# Editing a minibinder against a bacterial DUF427 protein

The target, a bacterial DUF427 domain-containing protein: MPRPQSDSSVEEIEMPNHAPGFATRPDYRVDLLSENRRVKVVFGGETIADSSAALRVEETGHGPVHYLPEKDVRLDLMRPTGHHTRCPYKGEASYWTIEVPAGGGSLRRSENAVWAYPTPYDEVSGLAGYYAFYTTRVDSITLT

The starting binder, 65 residues long: MRRRRVVARVKPVRDIYGNLLIEAEFRDEDGDLPGQPEPPPRSILLEHVKIYEKEFNVEIEIVEE

This is the structural model for those sequences.
Amino acid sequence: MPRPQSDSSVEEIEMPNHAPGFATRPDYRVDLLSENRRVKVVFGGETIADSSAALRVEETGHGPVHYLPEKDVRLDLMRPTGHHTRCPYKGEASYWTIEVPAGGGSLRRSENAVWAYPTPYDEVSGLAGYYAFYTTRVDSITLT
Amino acid sequence: MRRRRVVARVKPVRDIYGNLLIEAEFRDEDGDLPGQPEPPPRSILLEHVKIYEKEFNVEIEIVEE
Repeated sequence: MPRPQSDSSVEEIEMPNHAPGFATRPDYRVDLLSENRRVKVVFGGETIADSSAALRVEETGHGPVHYLPEKDVRLDLMRPTGHHTRCPYKGEASYWTIEVPAGGGSLRRSENAVWAYPTPYDEVSGLAGYYAFYTTRVDSITLT
Repeated sequence: MRRRRVVARVKPVRDIYGNLLIEAEFRDEDGDLPGQPEPPPRSILLEHVKIYEKEFNVEIEIVEE
């Protein structure tokens, strides 16, 4: 039998989590678009991520960056690190190291090769649950 | 000078489309560290550094790799 919640009926007013960068540069854009192509990330002979549901993020002055949903990412091959940075438009980035088997029982690592914004600012809330990869720290990122 | 110093180690990179961008690695051992992982063009990096210095009350030294 399901049980009723014991919480009070008072609804919490959400606290805004606005990105401060837009106050300084109100014309700055961060657009989260659906990527229709398949995005595949490979490191050390392993498919680290493979998605047809990626976001293509288009940010002022940047080329597009692909963010892949958690369900399509091999989190079991990724280890969180203590590295964190804060972007005034997107929020706090967290980072992961990729570790894959390298044959003969050894591991191959790519340090801080993956990032995400687990608690993004309101303006880019759609980034939550998505992961992105440095092109220089993986073997390939391909769109098909 | 009394502001916390942050070092940004930078190098040129190319994205999957061939655009020339600057990958920046921000380093500081104390607290709230500015930066974003997405490599920007150099001009955008310089704009972001000014915003970061103000917002985080830090002085950023750019070091070419």

The site combined an aromatic patch (target Tyr95, Trp115 and Tyr134) with target loops around His62 and Arg86. The binder laid a long loop across it, flanked by two strands and a helix. All structures and binding outcomes here were computed, and none was measured.

## Ile51Val

The first trial, Ile51Val in the binder's helix, ranked higher than the start and became the current lead. Isoleucine had rested on target Thr24, while valine touched both Thr24 and Arg25. Binder His48 also gained a hydrogen bond to target His62, so the shorter side chain may have let the helix settle differently.

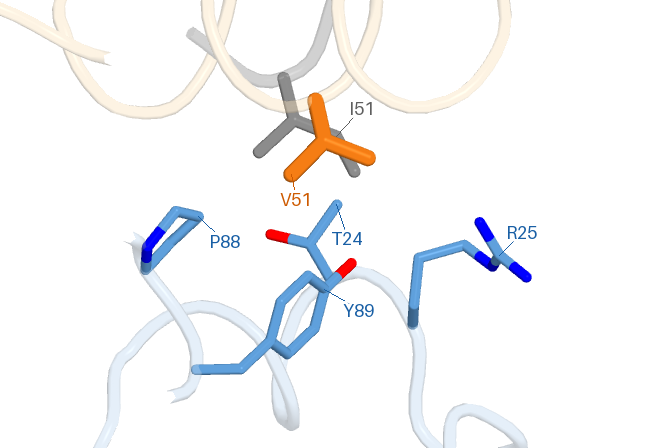
Ile51Val near target Thr24 and Arg25, with the old side chain gray, the new one orange and target residues blue. Dashes in these pictures mark polar contacts in a single prediction; the text goes by what most predictions agree on, which may be fewer bonds.

## Leu33Thr + Pro40Met

The loop edits Leu33Thr + Pro40Met came out ahead in the prediction and were kept. Like leucine, Thr33 lay against target Thr85 and made a backbone hydrogen bond with Arg86. Met40 replaced proline against target His62. Such similar contacts did not explain the gain.

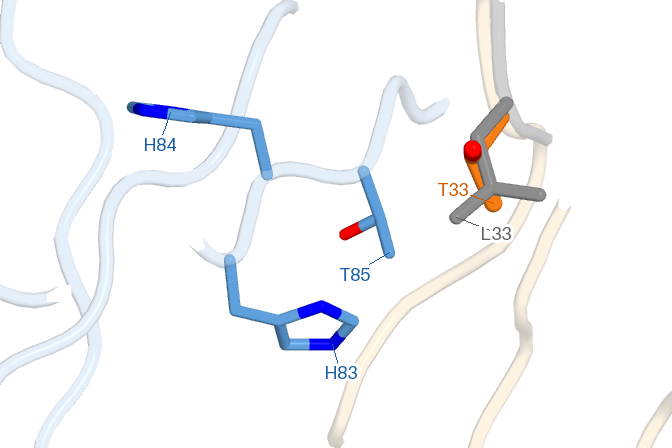
Leu33Thr beside target His83, His84 and Thr85.

## Thr33Gln + Pro37Ile

Thr33Gln + Pro37Ile ranked far below the current lead, and no reliable binding arrangement emerged. The loop's Pro37 had nestled against target Tyr95, Trp115 and Tyr134. Branched isoleucine may have fitted those rings poorly, although Gln33 could also have contributed.

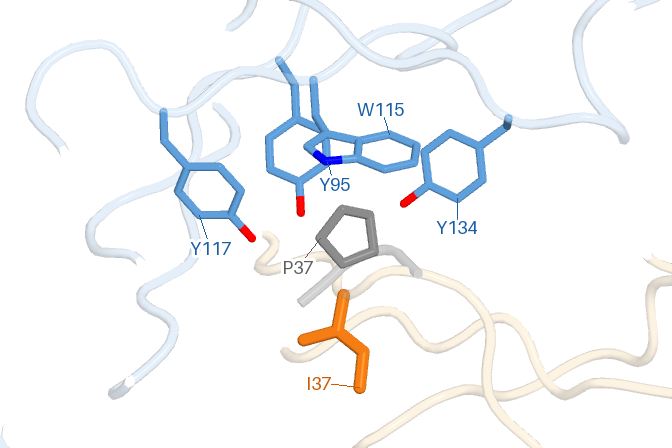
Pro37Ile, overlaid on the earlier design's pose, with target Tyr95, Trp115 and Tyr134.

## Pro37Arg

Alone, Pro37Arg was far inferior by the score and left the binder's placement uncertain. Proline offers aromatic faces a compact ring while restraining the backbone, and long, charged arginine presumably supplied neither benefit.

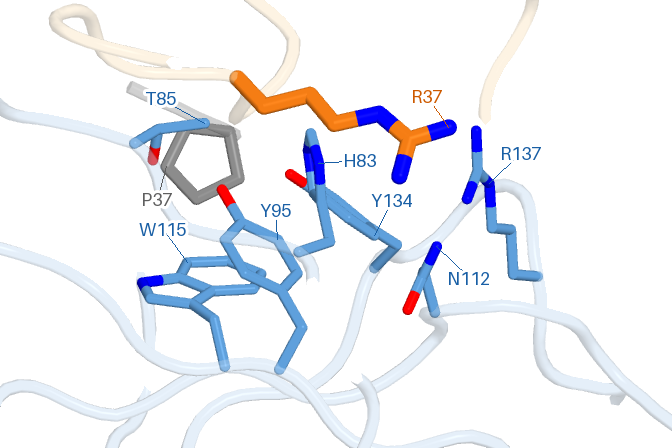
Pro37Arg among target Tyr95, Trp115, Tyr134 and Arg137.

## Arg27Leu + Gln36Glu

Arg27Leu + Gln36Glu ranked worse. Strand position 27 had no consistent target contact either way. In the loop, Gln36 had hydrogen-bonded to target Glu59. Glu36 instead bonded to target His62 and formed a salt bridge with Lys90, but placed negative charge near Glu59, a repulsion that may have outweighed those gains.

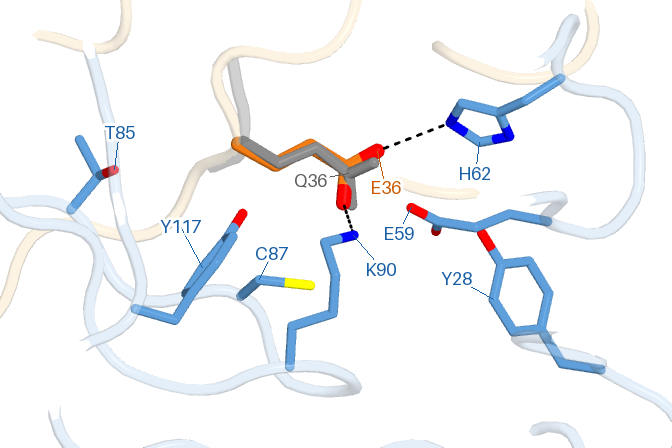
Gln36Glu near target Glu59, His62 and Lys90.

## Pro34Tyr + Glu47Ser

With Pro34Tyr + Glu47Ser, the design fell far behind in the prediction. In the loop, Tyr34 leaned on target Arg86, which proline had only grazed, but binder Asp32 lost its salt bridge to that arginine. On the helix, Ser47 gave up glutamate's salt bridge to target Arg25. Either loss could have mattered.

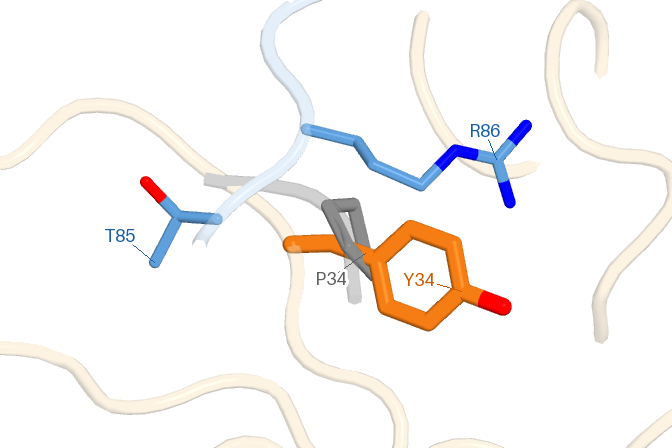
Pro34Tyr beside target Thr85 and Arg86.

## Ile16Val + Ile44Thr

Ile16Val + Ile44Thr proved superior by the score and became the current lead. Val16, in a loop, kept contact with target Ile141 but left Thr135. On the helix, isoleucine had merely touched target Gly61, whereas Thr44 hydrogen-bonded to its backbone and also met His62. A hydroxyl plausibly suited that exposed backbone, though neither edit was tested alone.

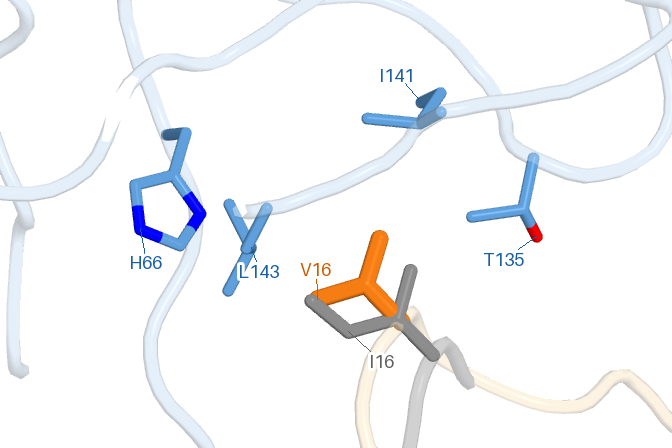
Ile16Val near target Thr135, Ile141 and Leu143.

## Gln36Leu + Pro41Tyr

Gln36Leu + Pro41Tyr ranked about level with the current lead and was not kept. Leu36 lost glutamine's hydrogen bonds to target Glu59 and His62 but lay against His62 and Cys87. Where the loop's Pro41 had brushed target Gly61, tyrosine added packing and a backbone hydrogen bond. Gains and losses may have cancelled.

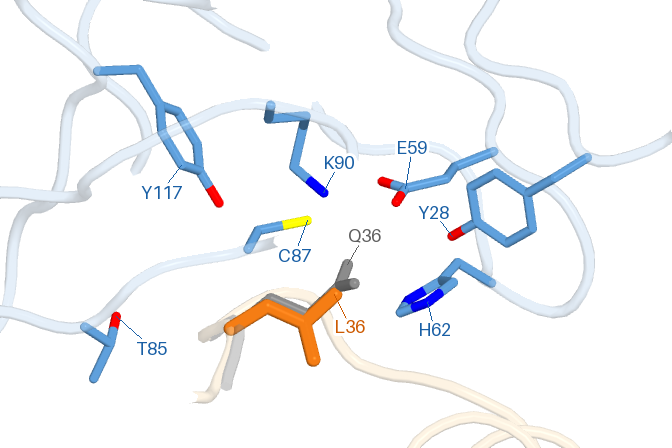
Gln36Leu near target Glu59, His62 and Cys87.

## Pro37Arg + His48Asp

Pro37Arg + His48Asp ranked far lower. Arg37 made a backbone hydrogen bond to target Tyr134, but abandoned the aromatic packing and brought positive charge near target Arg137. On the helix, Asp48 lost histidine's packing on target Tyr28 and its bond to His62. Since Pro37Arg had already been damaging alone, aspartate's share was unclear.

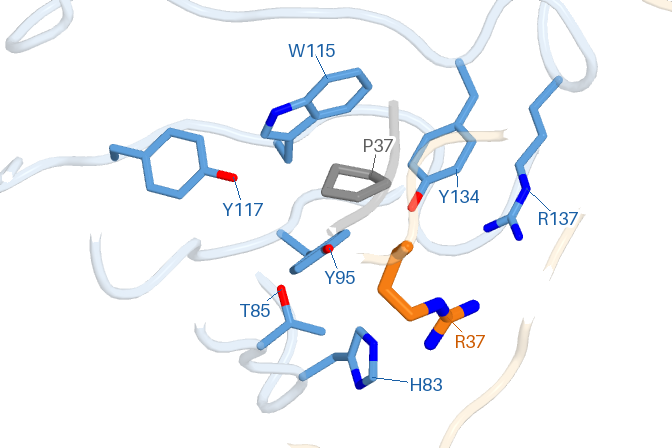
Pro37Arg with target Tyr95, Trp115, Tyr134 and Arg137.

## Glu23Gln

Glu23Gln, on the second strand, left the ranking essentially unchanged and was set aside. Glutamine preserved the contact with target Tyr134 and the hydrogen bond to Thr136 but lost the salt bridge to Arg137, suggesting that this charge was dispensable.

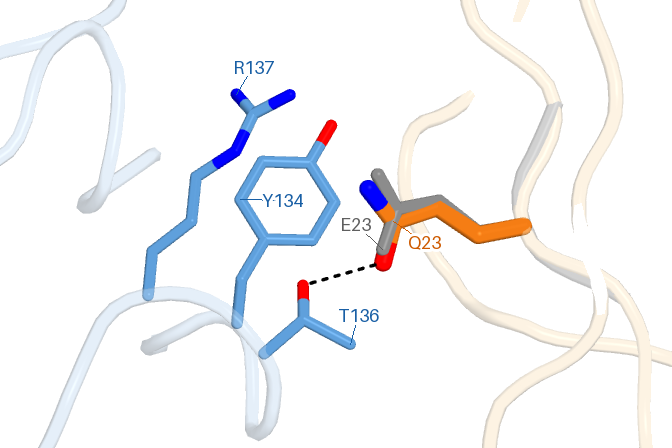
Glu23Gln beside target Tyr134, Thr136 and Arg137.

## Tyr17Phe + Pro41Thr

The loop edits Tyr17Phe + Pro41Thr roughly tied with the current lead, which stayed in place. Phe17 covered target Pro64, His66 and Leu143 as tyrosine had, so the hydroxyl seemed unimportant. Thr41 used the amide hydrogen that proline lacks, apparently, to bond with target Gly61's backbone, without a net gain.

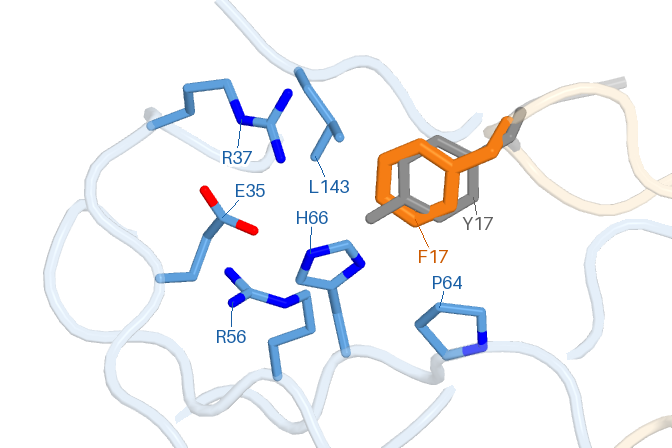
Tyr17Phe near target Pro64, His66 and Leu143.

## Glu55Leu

Glu55Leu came out about even in the prediction and was not adopted. This helix glutamate had touched target Pro20 and hydrogen-bonded to Thr24. Leucine met target Pro88 instead, as did binder Phe56, an apparently equal trade of polar for nonpolar contact.

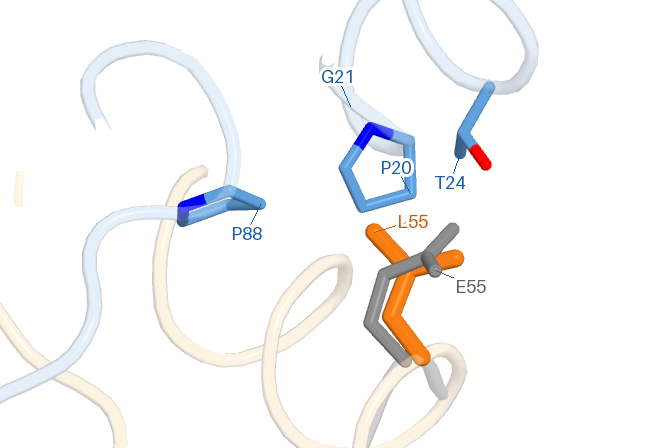
Glu55Leu among target Pro20, Thr24 and Pro88.

## Val16Ile + Gln36Pro

Val16Ile + Gln36Pro ranked much worse. Ile16 touched target Leu143 as well as Ile141, while Pro36 lost glutamine's contacts with target Glu59, His62 and Cys87. Binder Glu25 and Asp32 also lost their salt bridges. Earlier leads had carried Ile16, making a proline-distorted loop the likelier cause.

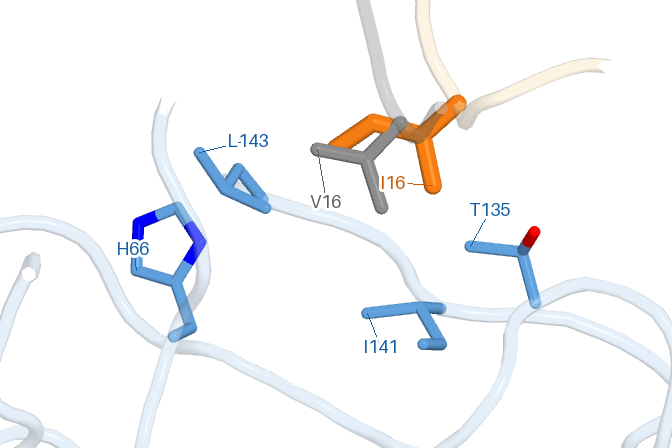
Val16Ile near target Ile141 and Leu143.

## Pro34Asp + Glu55Ile

Pro34Asp + Glu55Ile was inferior by the score. Asp34 formed a salt bridge with target Arg86 while binder Asp32 lost its own, so the pairing merely moved. Ile55 touched target Pro20 and Pro88 but gave up the bond to Thr24. As leucine had been tolerated there, losing Pro34's rigidity was a plausible but unproven cause.

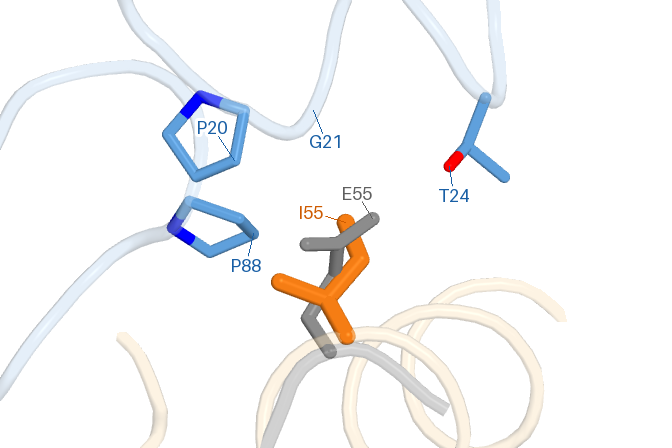
Glu55Ile among target Pro20, Thr24 and Pro88.

## Pro39Lys

Pro39Lys came out far behind in the prediction, with no dependable docked structure. The loop's Pro39 had hydrogen-bonded to target His62 through its backbone. Lysine could in principle do likewise, which suggested that proline mattered for shaping the loop or that the long, charged replacement fitted badly.

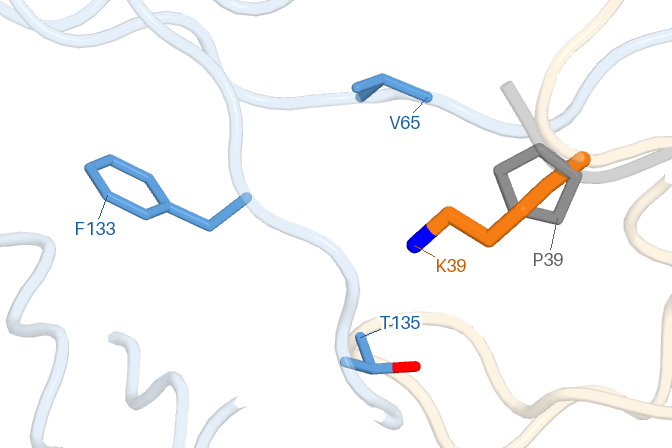
Pro39Lys, overlaid on the earlier design's pose, with target Val65, Phe133 and Thr135.

## Arg14Ile + Pro37Leu

Arg14Ile + Pro37Leu ranked far lower, and the complex could not be modelled with confidence. Arg14, on the first strand, had bonded to target Thr135 through its backbone, which isoleucine need not prevent. Suspicion fell more on Leu37, nonpolar but unable to copy proline's ring.

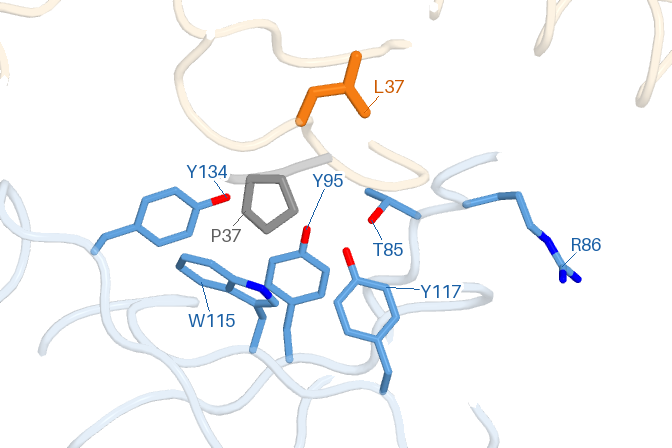
Pro37Leu near target Tyr95, Trp115 and Tyr134.

## Pro37Phe

By the score, Pro37Phe was far inferior, again without a trustworthy placement. An aromatic ring might seem a natural partner for target Tyr95, Trp115 and Tyr134, but this patch apparently needed proline's small size or fixed backbone.

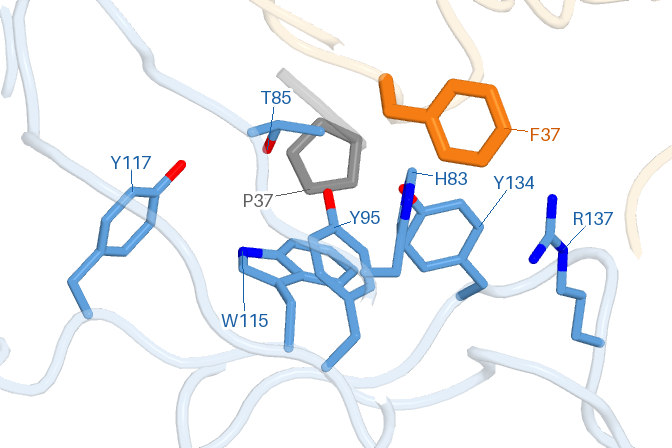
Pro37Phe among target Tyr95, Trp115 and Tyr134.

## Pro37Tyr + Phe56Ile

Pro37Tyr + Phe56Ile ranked far worse and gave no convincing complex. The helix's Phe56 had rested on target Arg86, but isoleucine's effect could not be separated out. Tyr37 probably shared phenylalanine's difficulty at the aromatic patch.

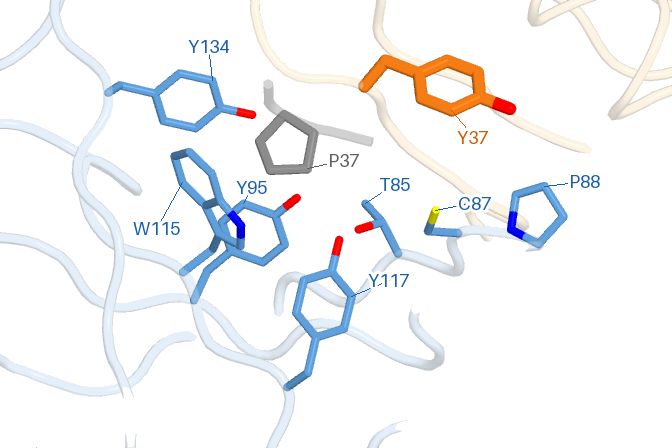
Pro37Tyr among target Tyr95, Trp115 and Tyr134.

## The resulting design

The best design carried Ile16Val + Leu33Thr + Pro40Met + Ile44Thr + Ile51Val. It ranked far higher than the start, with a confidently predicted interface.

Its sequence: MRRRRVVARVKPVRDVYGNLLIEAEFRDEDGDTPGQPEPMPRSTLLEHVKVYEKEFNVEIEIVEE

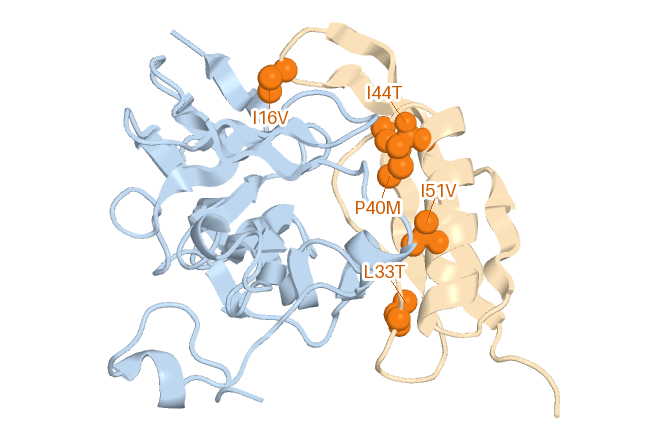
The final complex, with the target pale blue, the binder pale orange and side chains that differ from the start as orange spheres.

## What this target wants

The predictions favored a central binder loop with Pro37 against target Tyr95, Trp115 and Tyr134, and Pro39 holding its backbone near His62. Binder Thr33 and Gly35 paired with the backbone of target Arg86 and Cys87. Binder Glu38, never edited, bonded to target Tyr67, Tyr117 and Lys90. Position 36 appeared to suit a neutral side chain, glutamine or leucine.

Around that loop, the favored design had a compact Val51 near target Thr24, a Thr44 hydroxyl at target Gly61, and nonpolar contact from Val16, Met40 and an aromatic residue at 17. Only Val51 was credited in isolation. Binder positions 23, 41 and 55 tolerated the changes seen in the level-ranking trials.

The predictions argued most strongly against replacing Pro37 or putting lysine at 39. With less certainty, because the edits came in pairs, they disfavored glutamate or proline at 36, replacing Pro34, and breaking the salt bridges from binder Asp32 to target Arg86 and from binder Glu47 to target Arg25.